# Redesigning an antibody Fv against the type III effector Maj

The starting design was an antibody Fv modelled against helices and loops of its target, the type III effector Maj.

Target sequence: MAAIEKQYLYTPKAFSCGKVASPADKNQGSAKLFSFAKLNKLSKDTTLQCFGRYYREDVLKNPSGADHGNIRNFMEFGWDGVSFPDGLALKEK

Starting design: VH: EVKLEESGGGLVQPGGSLKLSCAASGFTASGGYMSWVRQTPDKRLELVAATVRYLNLNYYPDSVKGRFTISRDRAKNTLYLQMSSLKSEDTAMYYCTRLSYEGNIPSVYWGQGTLVTVSA VL: DIVMTQSQKFMSTSVGDRVTVTCKASQNIDSELAWYQQKPGQSPKGLIYSASNRFSGVPDRFIGSGSGTDFTLTISNVQSGDLAEYFCQQNYNDSTTFGAGTKLELK

Predicted complex (target, then binder):
């Protein structure tokens, strides 16, 4: 993920994922990851794998938990639930 | 202005090899997702390779896995498809594709294609 | 893999008509479906992404709809330039499989 920041211009952006809405000053790690995944046509499953141990350990091993709302909503709603009303948070350099 | 141009197609015997090239021009960025899609004589379309620029993630369907290799030359802005152990069922028009975004609006680009004929 | 079925290989229509092309996925693909147009002798061109969004420059008479497994492309006020082959493609997983195509012909 650090290599992504070398190759993209990041601008804070509001977004929503399922039932979770995030303003431009919240959850920007997810904004970057969803933007990267969109720009690179990553599937739902590949995008979930990009969340790394947050998905594998925190979410999958605690399916009734309330943490990581964007990951949990993406699992349920998929790409249909992801919206960037002001555009993606990443732009290719 | 923006353009994808495939080259390297031709007539080859079964078991032979070819390397296809796709030169990209007019794009302001290098592109993240690029792919090769073939169209067989019966007009069916099939993805045969895809690559994501910043990840070591390449996709190949089982029909070509182990025989085809996708690669990029960033300096030349060129996508390649190395094909080996070619079979008659690989006869097709091979298209290069590229996904680009402006904000949250995608564009998909296709080249004109390069014909590969595998015949004894 | 996800099989995309376009049950109609050919459809006959007339200029000014309304025609509906169908595409069925073998499993739920949410709204991750694209439509492409291919005219004779040309490469495919994108029409619709995410089931219902038109690519830039695509006329309003091309209307995509559906989600889950059942999808349609409706062409209203058919023009002679719309006589082409139409393919659906799922983008739900990495295999991104295509339907076999539906050729729109003039009556």
């Amino acid at each position: 993920m650090a290599a992504i920041e070398k190759q993209y211009l990041y601008t804070p952006k509001a977004f929503s994922c399922g039932k979770v809405a995030s303003p431009a000053d919240k959850n920007q790690g997810s904004a970057k990851l969803f933007s990267f995944a969109k720009l690179n046509k990553l599937s739902k499953d590949t995008t979930l794998q990009c969340f790394g141990r947050y998905y594998r350990e925190d979410v999958l091993k605690n399916p009734s938990g309330a943490d990581h709302g964007n990951i949990r909503n993406f699992m349920e709603f998929g790409w249909d639930g992801v919206s960037f009303p002001d555009g993606l948070a990443l732009k290719e350099k | 202005e923006v353009k994808l141009e495939e080259s390297g197609g031709g007539l080859v015997q079964p078991g032979g090899s070819l390397k296809l090239s796709c030169a990209a021009s007019g794009f302001t960025a290098s592109g993240g997702y690029m792919s090769w899609v073939r169209q067989t004589p019966d007009k069916r379309l099939e993805l045969v390779a895809a690559t994501v620029r910043y990840l070591n993630l390449n996709y190949y369907p089982d029909s070509v896995k182990g025989r085809f290799t996708i690669s990029r030359d960033r300096a030349k802005n060129t996508l390649y498809l190395q094909m080996s152990s070619l079979k008659s069922e690989d006869t097709a028009m091979y298209y290069c594709t590229r996904l680009s975004y402006e904000g949250n609006i995608p564009s998909v680009y296709w080249g004109q294609g390069t014909l590969v004929t595998v015949s004894a | 893999d996800i099989v995309m079925t376009q049950s109609q290989k050919f459809m006959s229509t007339s200029v000014g008509d309304r025609v509906t092309v169908t595409c069925k996925a073998s499993q739920n693909i949410d709204s991750e479906l694209a439509w492409y147009q291919q005219k004779p002798g040309q490469s495919p061109k994108g029409l619709i992404y995410s089931a219902s969004n038109r690519f830039s420059g695509v006329p309003d008479r091309f209307i995509g709809s559906g989600s889950g497994t059942d999808f349609t492309l409706t062409i209203s006020n058919v023009q002679s330039g719309d006589l082409a082959e139409y393919f659906c493609q799922q983008n739900y997983n990495d295999s991104t499989t295509f339907g076999a195509g539906t050729k729109l012909e003039l009556k």

Numbering runs sequentially along each chain, and antibody residues always carry a VH or VL label. Every structure here was computed, and every rise, fall or tie is an estimate rather than a measurement.

Target Lys41 lay among VH Tyr33, VH Leu99 and VL Asn91. CDR-H1 reached target Glu92, CDR-H2 covered the area around target Phe36, and VH Tyr101 in CDR-H3 rested on target Lys38, Leu39 and Leu88. VL Ser31 and VL Asp94 hydrogen-bonded to target Asp80 and Ser43, respectively. Each design below was made from, and compared with, the best so far, called the template.

## Design 1

VH Gly32Arg + VL Tyr92Trp + VL Asn93Tyr ranked far lower than the starting template. VH Gly32 had grazed target Asn40 and Glu92, and both VL residues had lain at the edge of target Ser43. The variant could not be placed reliably. Added bulk may have crowded the interface, but no single change can be blamed.

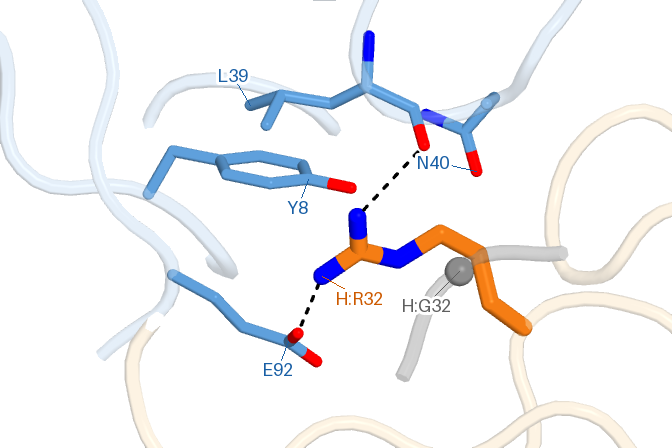
VH Gly32Arg is shown near target Asn40 and Glu92, with the old residue gray, the new one orange and the target's residues blue. Dashes in these pictures mark polar contacts in a single prediction; a bond that most other predictions lack is treated as absent in the text.

## Design 2

VH Ser30Gly + VL Asp30Arg + VL Asn93Glu ranked about level with the template, which stayed in place. VL Asp30 had sat near the similarly charged target Asp80. Arginine removed that pairing and hydrogen-bonded to the backbone of target Glu76 and Phe77, but approached the positive target Lys44, perhaps trading one repulsion for another. The other changed residues remained peripheral, while VL Asp94 gained a bond to the backbone of target Ser43.

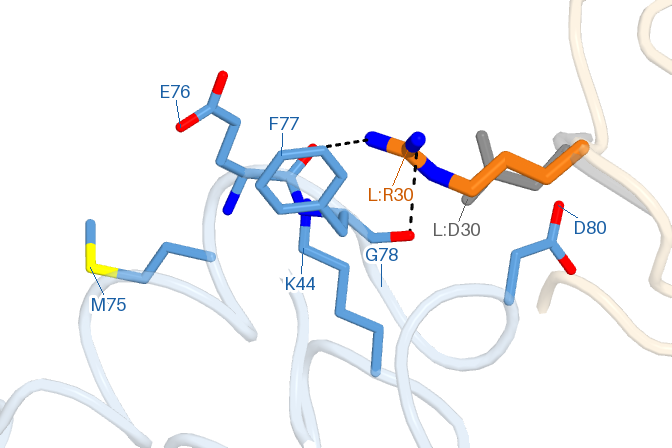
VL Asp30Arg is shown with target Lys44, Glu76, Phe77 and Asp80.

## Design 3

With VH Ser30Gly + VH Gly31Asp + VL Asp30Ala, the design ranked far lower. The backbone of VH Gly31 had hydrogen-bonded to target Glu92, so aspartate there may have brought negative charges together. Without a dependable model of the complex, that possibility could not be separated from the effects of the other changes.

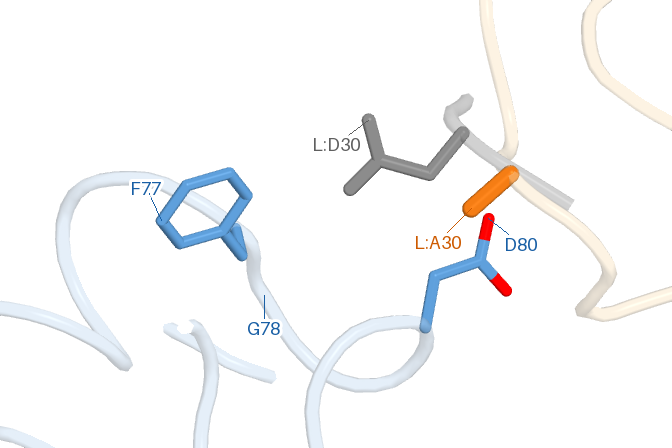
VL Asp30Ala is shown beside target Phe77, Gly78 and Asp80.

## Design 4

VH Ala29Gly + VH Gly31Phe + VL Asp94Gln left the ranking essentially unchanged and was not kept. VH Gly29 made a main-chain hydrogen bond with target Lys93, and VH Phe31 leaned on target Glu92 in place of the earlier backbone bond. VL Gln94 gave up the bond to target Ser43. Elsewhere, VH Arg74 bonded to target Gln7 and VH Gly103 to target Leu88, so gains and losses may have cancelled.

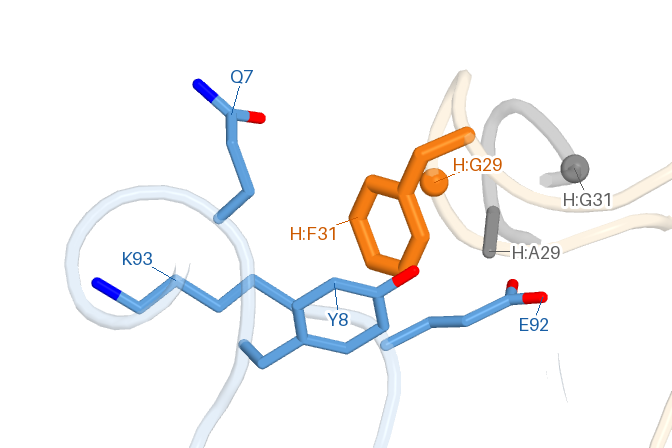
VH Gly31Phe and VH Ala29Gly appear with target Gln7, Tyr8, Glu92 and Lys93.

## Design 5

VL Asn93Thr ranked higher and became the template. Threonine, like asparagine, only brushed target Ser43, but the neighbouring VL Asp94 gained a hydrogen bond to that serine's backbone. The branched side chain may have steadied CDR-L3. The same bond had appeared in design 2 without a net benefit, so it may not be the whole explanation.

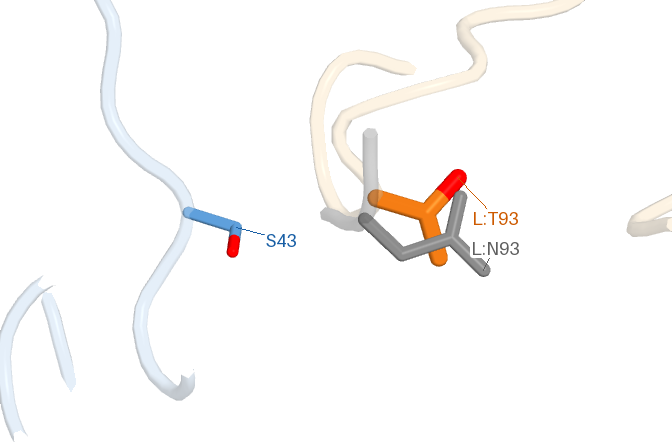
VL Asn93Thr is shown next to target Ser43.

## Design 6

VH Leu99Asp ranked lower than the new template. Aspartate kept leucine's contact with target Lys41 and added a salt bridge. However, VH Tyr33 lost its packing against target Asn40, VH Tyr101 drew away from target Leu88, and VL Asp94 lost its bond to the backbone of target Ser43. Taking a charge out of water is costly, and the salt bridge apparently did not repay that cost and the surrounding losses.

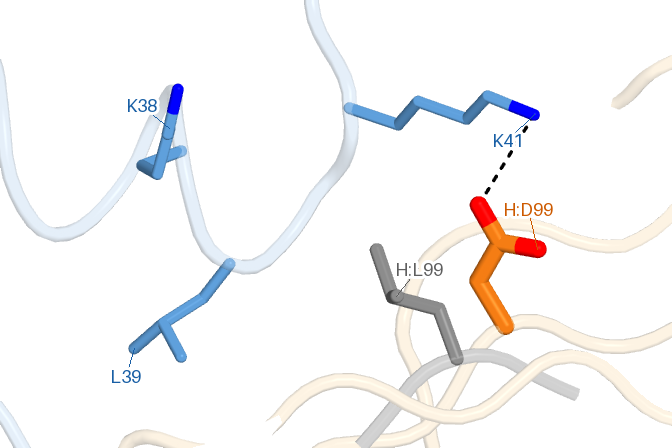
VH Leu99Asp is shown with target Lys38, Leu39 and Lys41.

## Design 7

VH Ala29Gly + VH Ser30His + VH Arg53Asp roughly tied with the template and was set aside. Glycine only skimmed target Glu92 and Lys93, whereas alanine had rested against the glutamate. Histidine remained as marginal as serine, and neither residue at VH position 53 made lasting contact with the target.

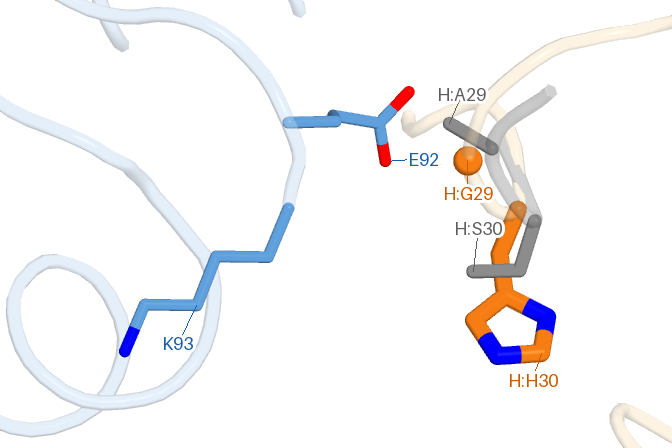
VH Ala29Gly and VH Ser30His appear beside target Glu92 and Lys93.

## Design 8

VH Ser30His + VH Val52Thr + VH Arg53Asp ranked higher, and all three changes were carried forward. Unlike the arginine, VH Asp53 engaged the target, hydrogen-bonding to Tyr8 and, through its own backbone, to Asn40, despite the nearby negative charge of target Glu92. VH Thr52 kept valine's contact with target Asn40 but released Leu42, while VH His30 stayed peripheral. VH Gly103 gained a main-chain bond with target Leu88, and VH Tyr54 left target Tyr8.

Comparison with design 7 suggests that threonine helped the aspartate settle, although those designs also differed at VH position 29.

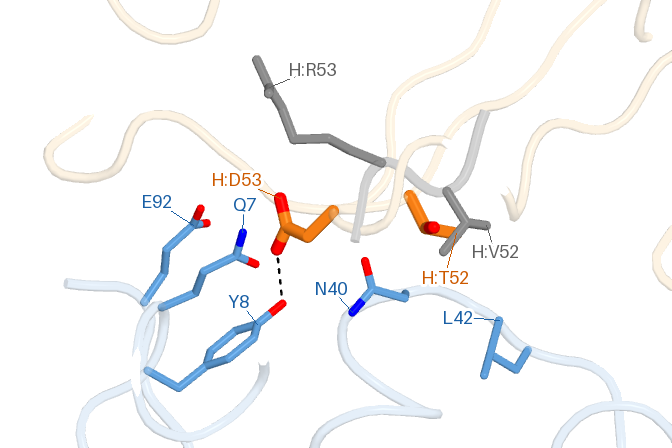
VH Arg53Asp and VH Val52Thr are shown with target Tyr8, Asn40, Leu42 and Glu92.

## Design 9

The design carrying VH Leu99Arg ranked far lower. Leucine had lain against target Lys41, and the variant gave no trustworthy arrangement. A long, positive side chain probably fitted poorly beside that lysine. Together with design 6, this suggested that the site suited a nonpolar residue better than either charge.

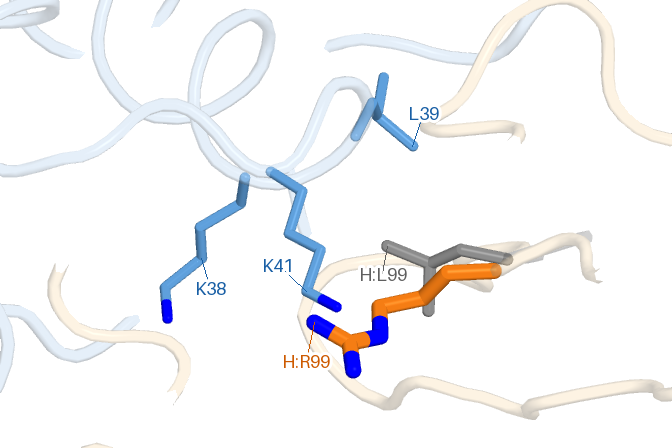
VH Leu99Arg is laid onto the earlier design's pose, beside target Lys38, Leu39 and Lys41.

## Design 10

VH Tyr54Gln ranked below the template. Tyrosine had by now settled against target Ala3 and Phe36, whereas glutamine touched and hydrogen-bonded to target Gln7. The polar contact seemed a poor substitute for a ring on that nonpolar surface.

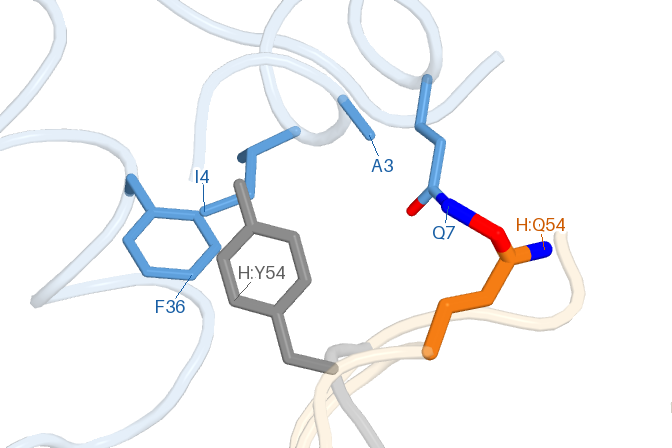
VH Tyr54Gln is shown among target Ala3, Ile4, Gln7 and Phe36.

## Design 11

VH Asp53Tyr lowered the ranking. The hydrogen bonds to target Tyr8 and Asn40 disappeared, and the new ring merely grazed target Gln7 and Asn40, although VH Tyr54 regained contact with target Tyr8. The small polar residue's bonds appeared to matter more than relieving its repulsion with target Glu92.

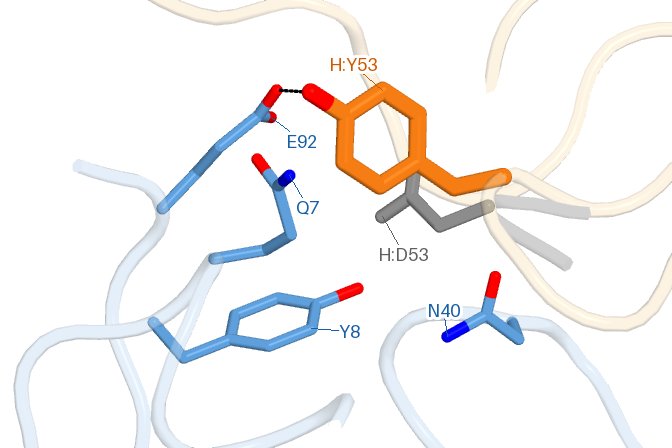
VH Asp53Tyr appears with target Gln7, Tyr8, Asn40 and Glu92.

## Design 12

VH Tyr54Ile + VH Gly103Asn + VL Gln89Asp ranked lower. Isoleucine lay against target Ala3, Ile4, Gln7 and Tyr8 but lost Phe36. VH Asn103 lacked glycine's main-chain bond with target Leu88, and VL Asp89 lost a faint contact with target Lys41. VL Glu32 also came near the negative target Asp80. Any of these shifts could have contributed.

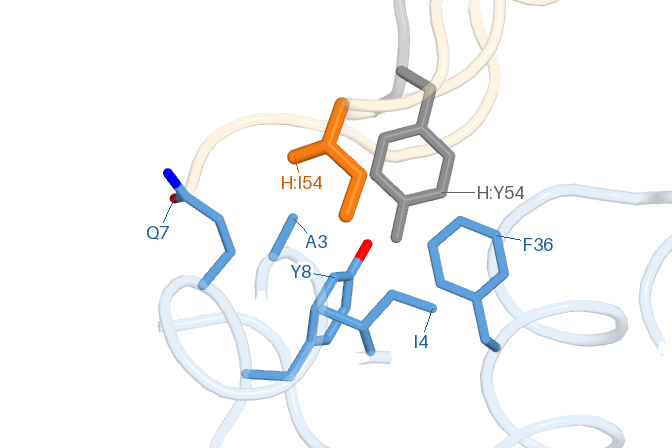
VH Tyr54Ile is shown with target Ala3, Ile4, Gln7, Tyr8 and Phe36.

## Design 13

With VH Thr52Ile, the design ranked lower. Isoleucine kept contact with target Asn40 and reached Leu42, as valine once had, but VH Asp53 lost its bonds to target Tyr8 and Asn40. Those bonds had also been absent beside valine in design 7, supporting the idea that threonine helped position its neighbour.

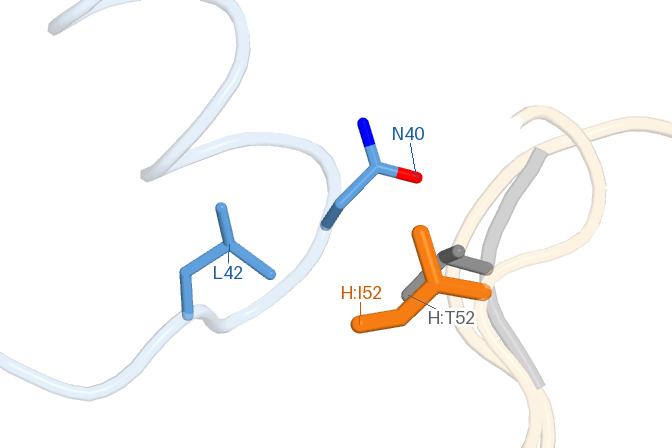
VH Thr52Ile is shown beside target Asn40 and Leu42.

## Design 14

VH Tyr101His ranked far below the template. Tyrosine had spanned target Lys38, Leu39 and Leu88, while the smaller, more polar histidine retained only Leu39. The main-chain bond between VH Gly103 and target Leu88 also vanished, suggesting that the larger ring held this part of CDR-H3 in place.

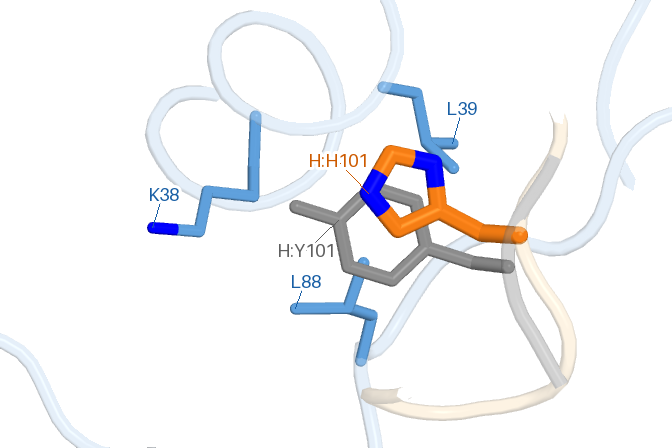
VH Tyr101His appears with target Lys38, Leu39 and Leu88.

## Design 15

VH Tyr33Asp sent the ranking far lower. The ring had covered target Asn40 and Lys41, and the variant had no reliable placement. A short carboxylate probably could not replace that broad surface, even with a positive lysine nearby.

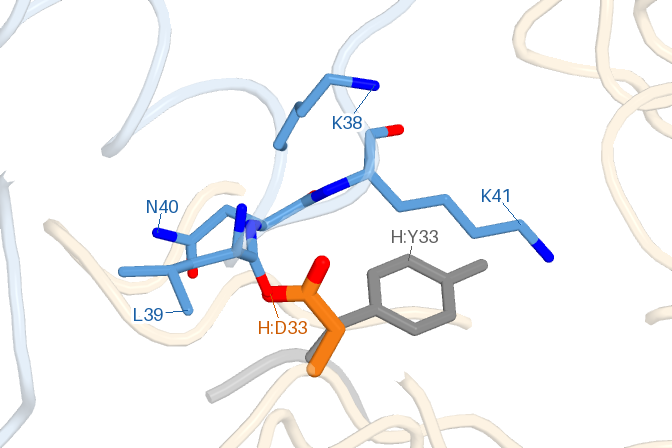
VH Tyr33Asp is laid onto the earlier design's pose, near target Lys38, Leu39, Asn40 and Lys41.

## Design 16

VH Ala29Gly + VL Thr93Ser + VL Ser95Leu ranked higher and replaced the template. Glycine exchanged alanine's packing against target Glu92 for glancing contact with Glu92 and Lys93. VL position 93 still only brushed target Ser43, and VL position 95 made no persistent contact before or after. Between them, VL Asp94 now nestled against target Ser43. A loop adjustment is plausible, but the contacts did not reveal which change helped.

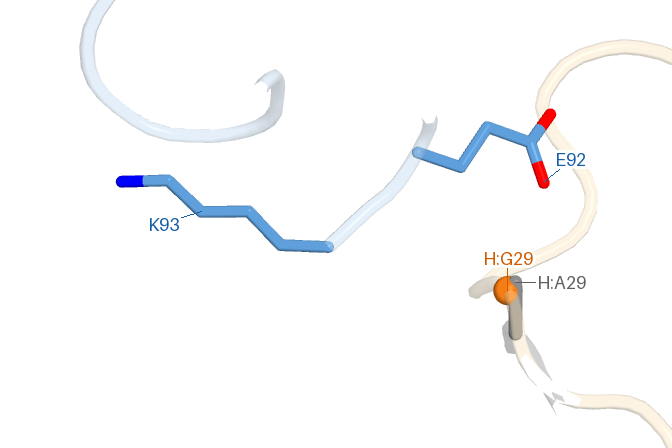
VH Ala29Gly is shown near target Glu92 and Lys93.

## Design 17

VH Gly32Ala ranked higher and was kept. In the template, glycine already hydrogen-bonded through its backbone to target Glu92, and alanine did the same, so this contact did not explain the gain. A methyl group may have restrained the loop while fitting where the arginine of design 1 perhaps could not.

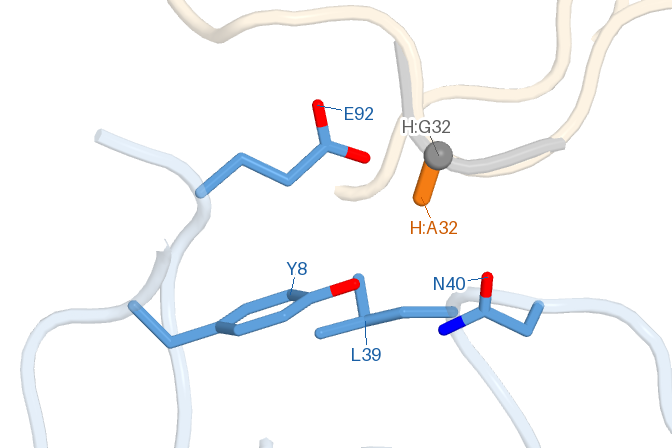
VH Gly32Ala appears with target Tyr8, Leu39, Asn40 and Glu92.

## The final design

Design 17 was the best overall, ranking far higher than the start, with a confidently predicted interface. It carried VH Ala29Gly + VH Ser30His + VH Gly32Ala + VH Val52Thr + VH Arg53Asp + VL Asn93Ser + VL Ser95Leu.

Final sequence: VH: EVKLEESGGGLVQPGGSLKLSCAASGFTGHGAYMSWVRQTPDKRLELVAATTDYLNLNYYPDSVKGRFTISRDRAKNTLYLQMSSLKSEDTAMYYCTRLSYEGNIPSVYWGQGTLVTVSA VL: DIVMTQSQKFMSTSVGDRVTVTCKASQNIDSELAWYQQKPGQSPKGLIYSASNRFSGVPDRFIGSGSGTDFTLTISNVQSGDLAEYFCQQNYSDLTTFGAGTKLELK

In this model, the once peripheral VH His30 lay against target Gln7, Tyr8 and Glu92, with backbone bonds to Glu92 and Lys93. VH Tyr54 contacted target Phe36, Leu42, Thr46 and Cys50.

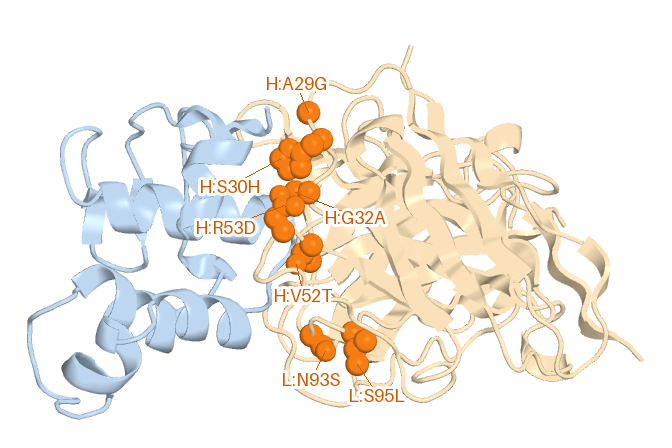
The whole final complex is shown with the target pale blue, the binder pale orange and the side chains that differ from the start as orange spheres.

## What this target wants from a binder

The predictions favored broad, uncharged packing around target Phe36 to Leu42, with tyrosines at VH positions 33, 54 and 101 and leucine at VH position 99. Beside these, they favored the small polar pair VH Thr52 and VH Asp53 at target Asn40 and Tyr8, and a CDR-H1 that offered its backbone to target Glu92, with alanine preferred to glycine at VH position 32.

Hydrogen bonds completed the favored interface: VH Gly103 and VH Asn104 to the backbone of target Leu88 and Phe84, VL Ser31 to target Asp80, VL Asn91 to target Lys41, and VL Asp94 to target Ser43 and Thr46. None of these residues was changed alone, so their individual worth remained uncertain.

The predictions disfavored replacing the packing around target Lys41 with either charge, shrinking the interface tyrosines, or enlarging VH positions 52 and 53. A new salt bridge or nonpolar contact did not raise the ranking when neighbouring residues lost their own contacts with the target.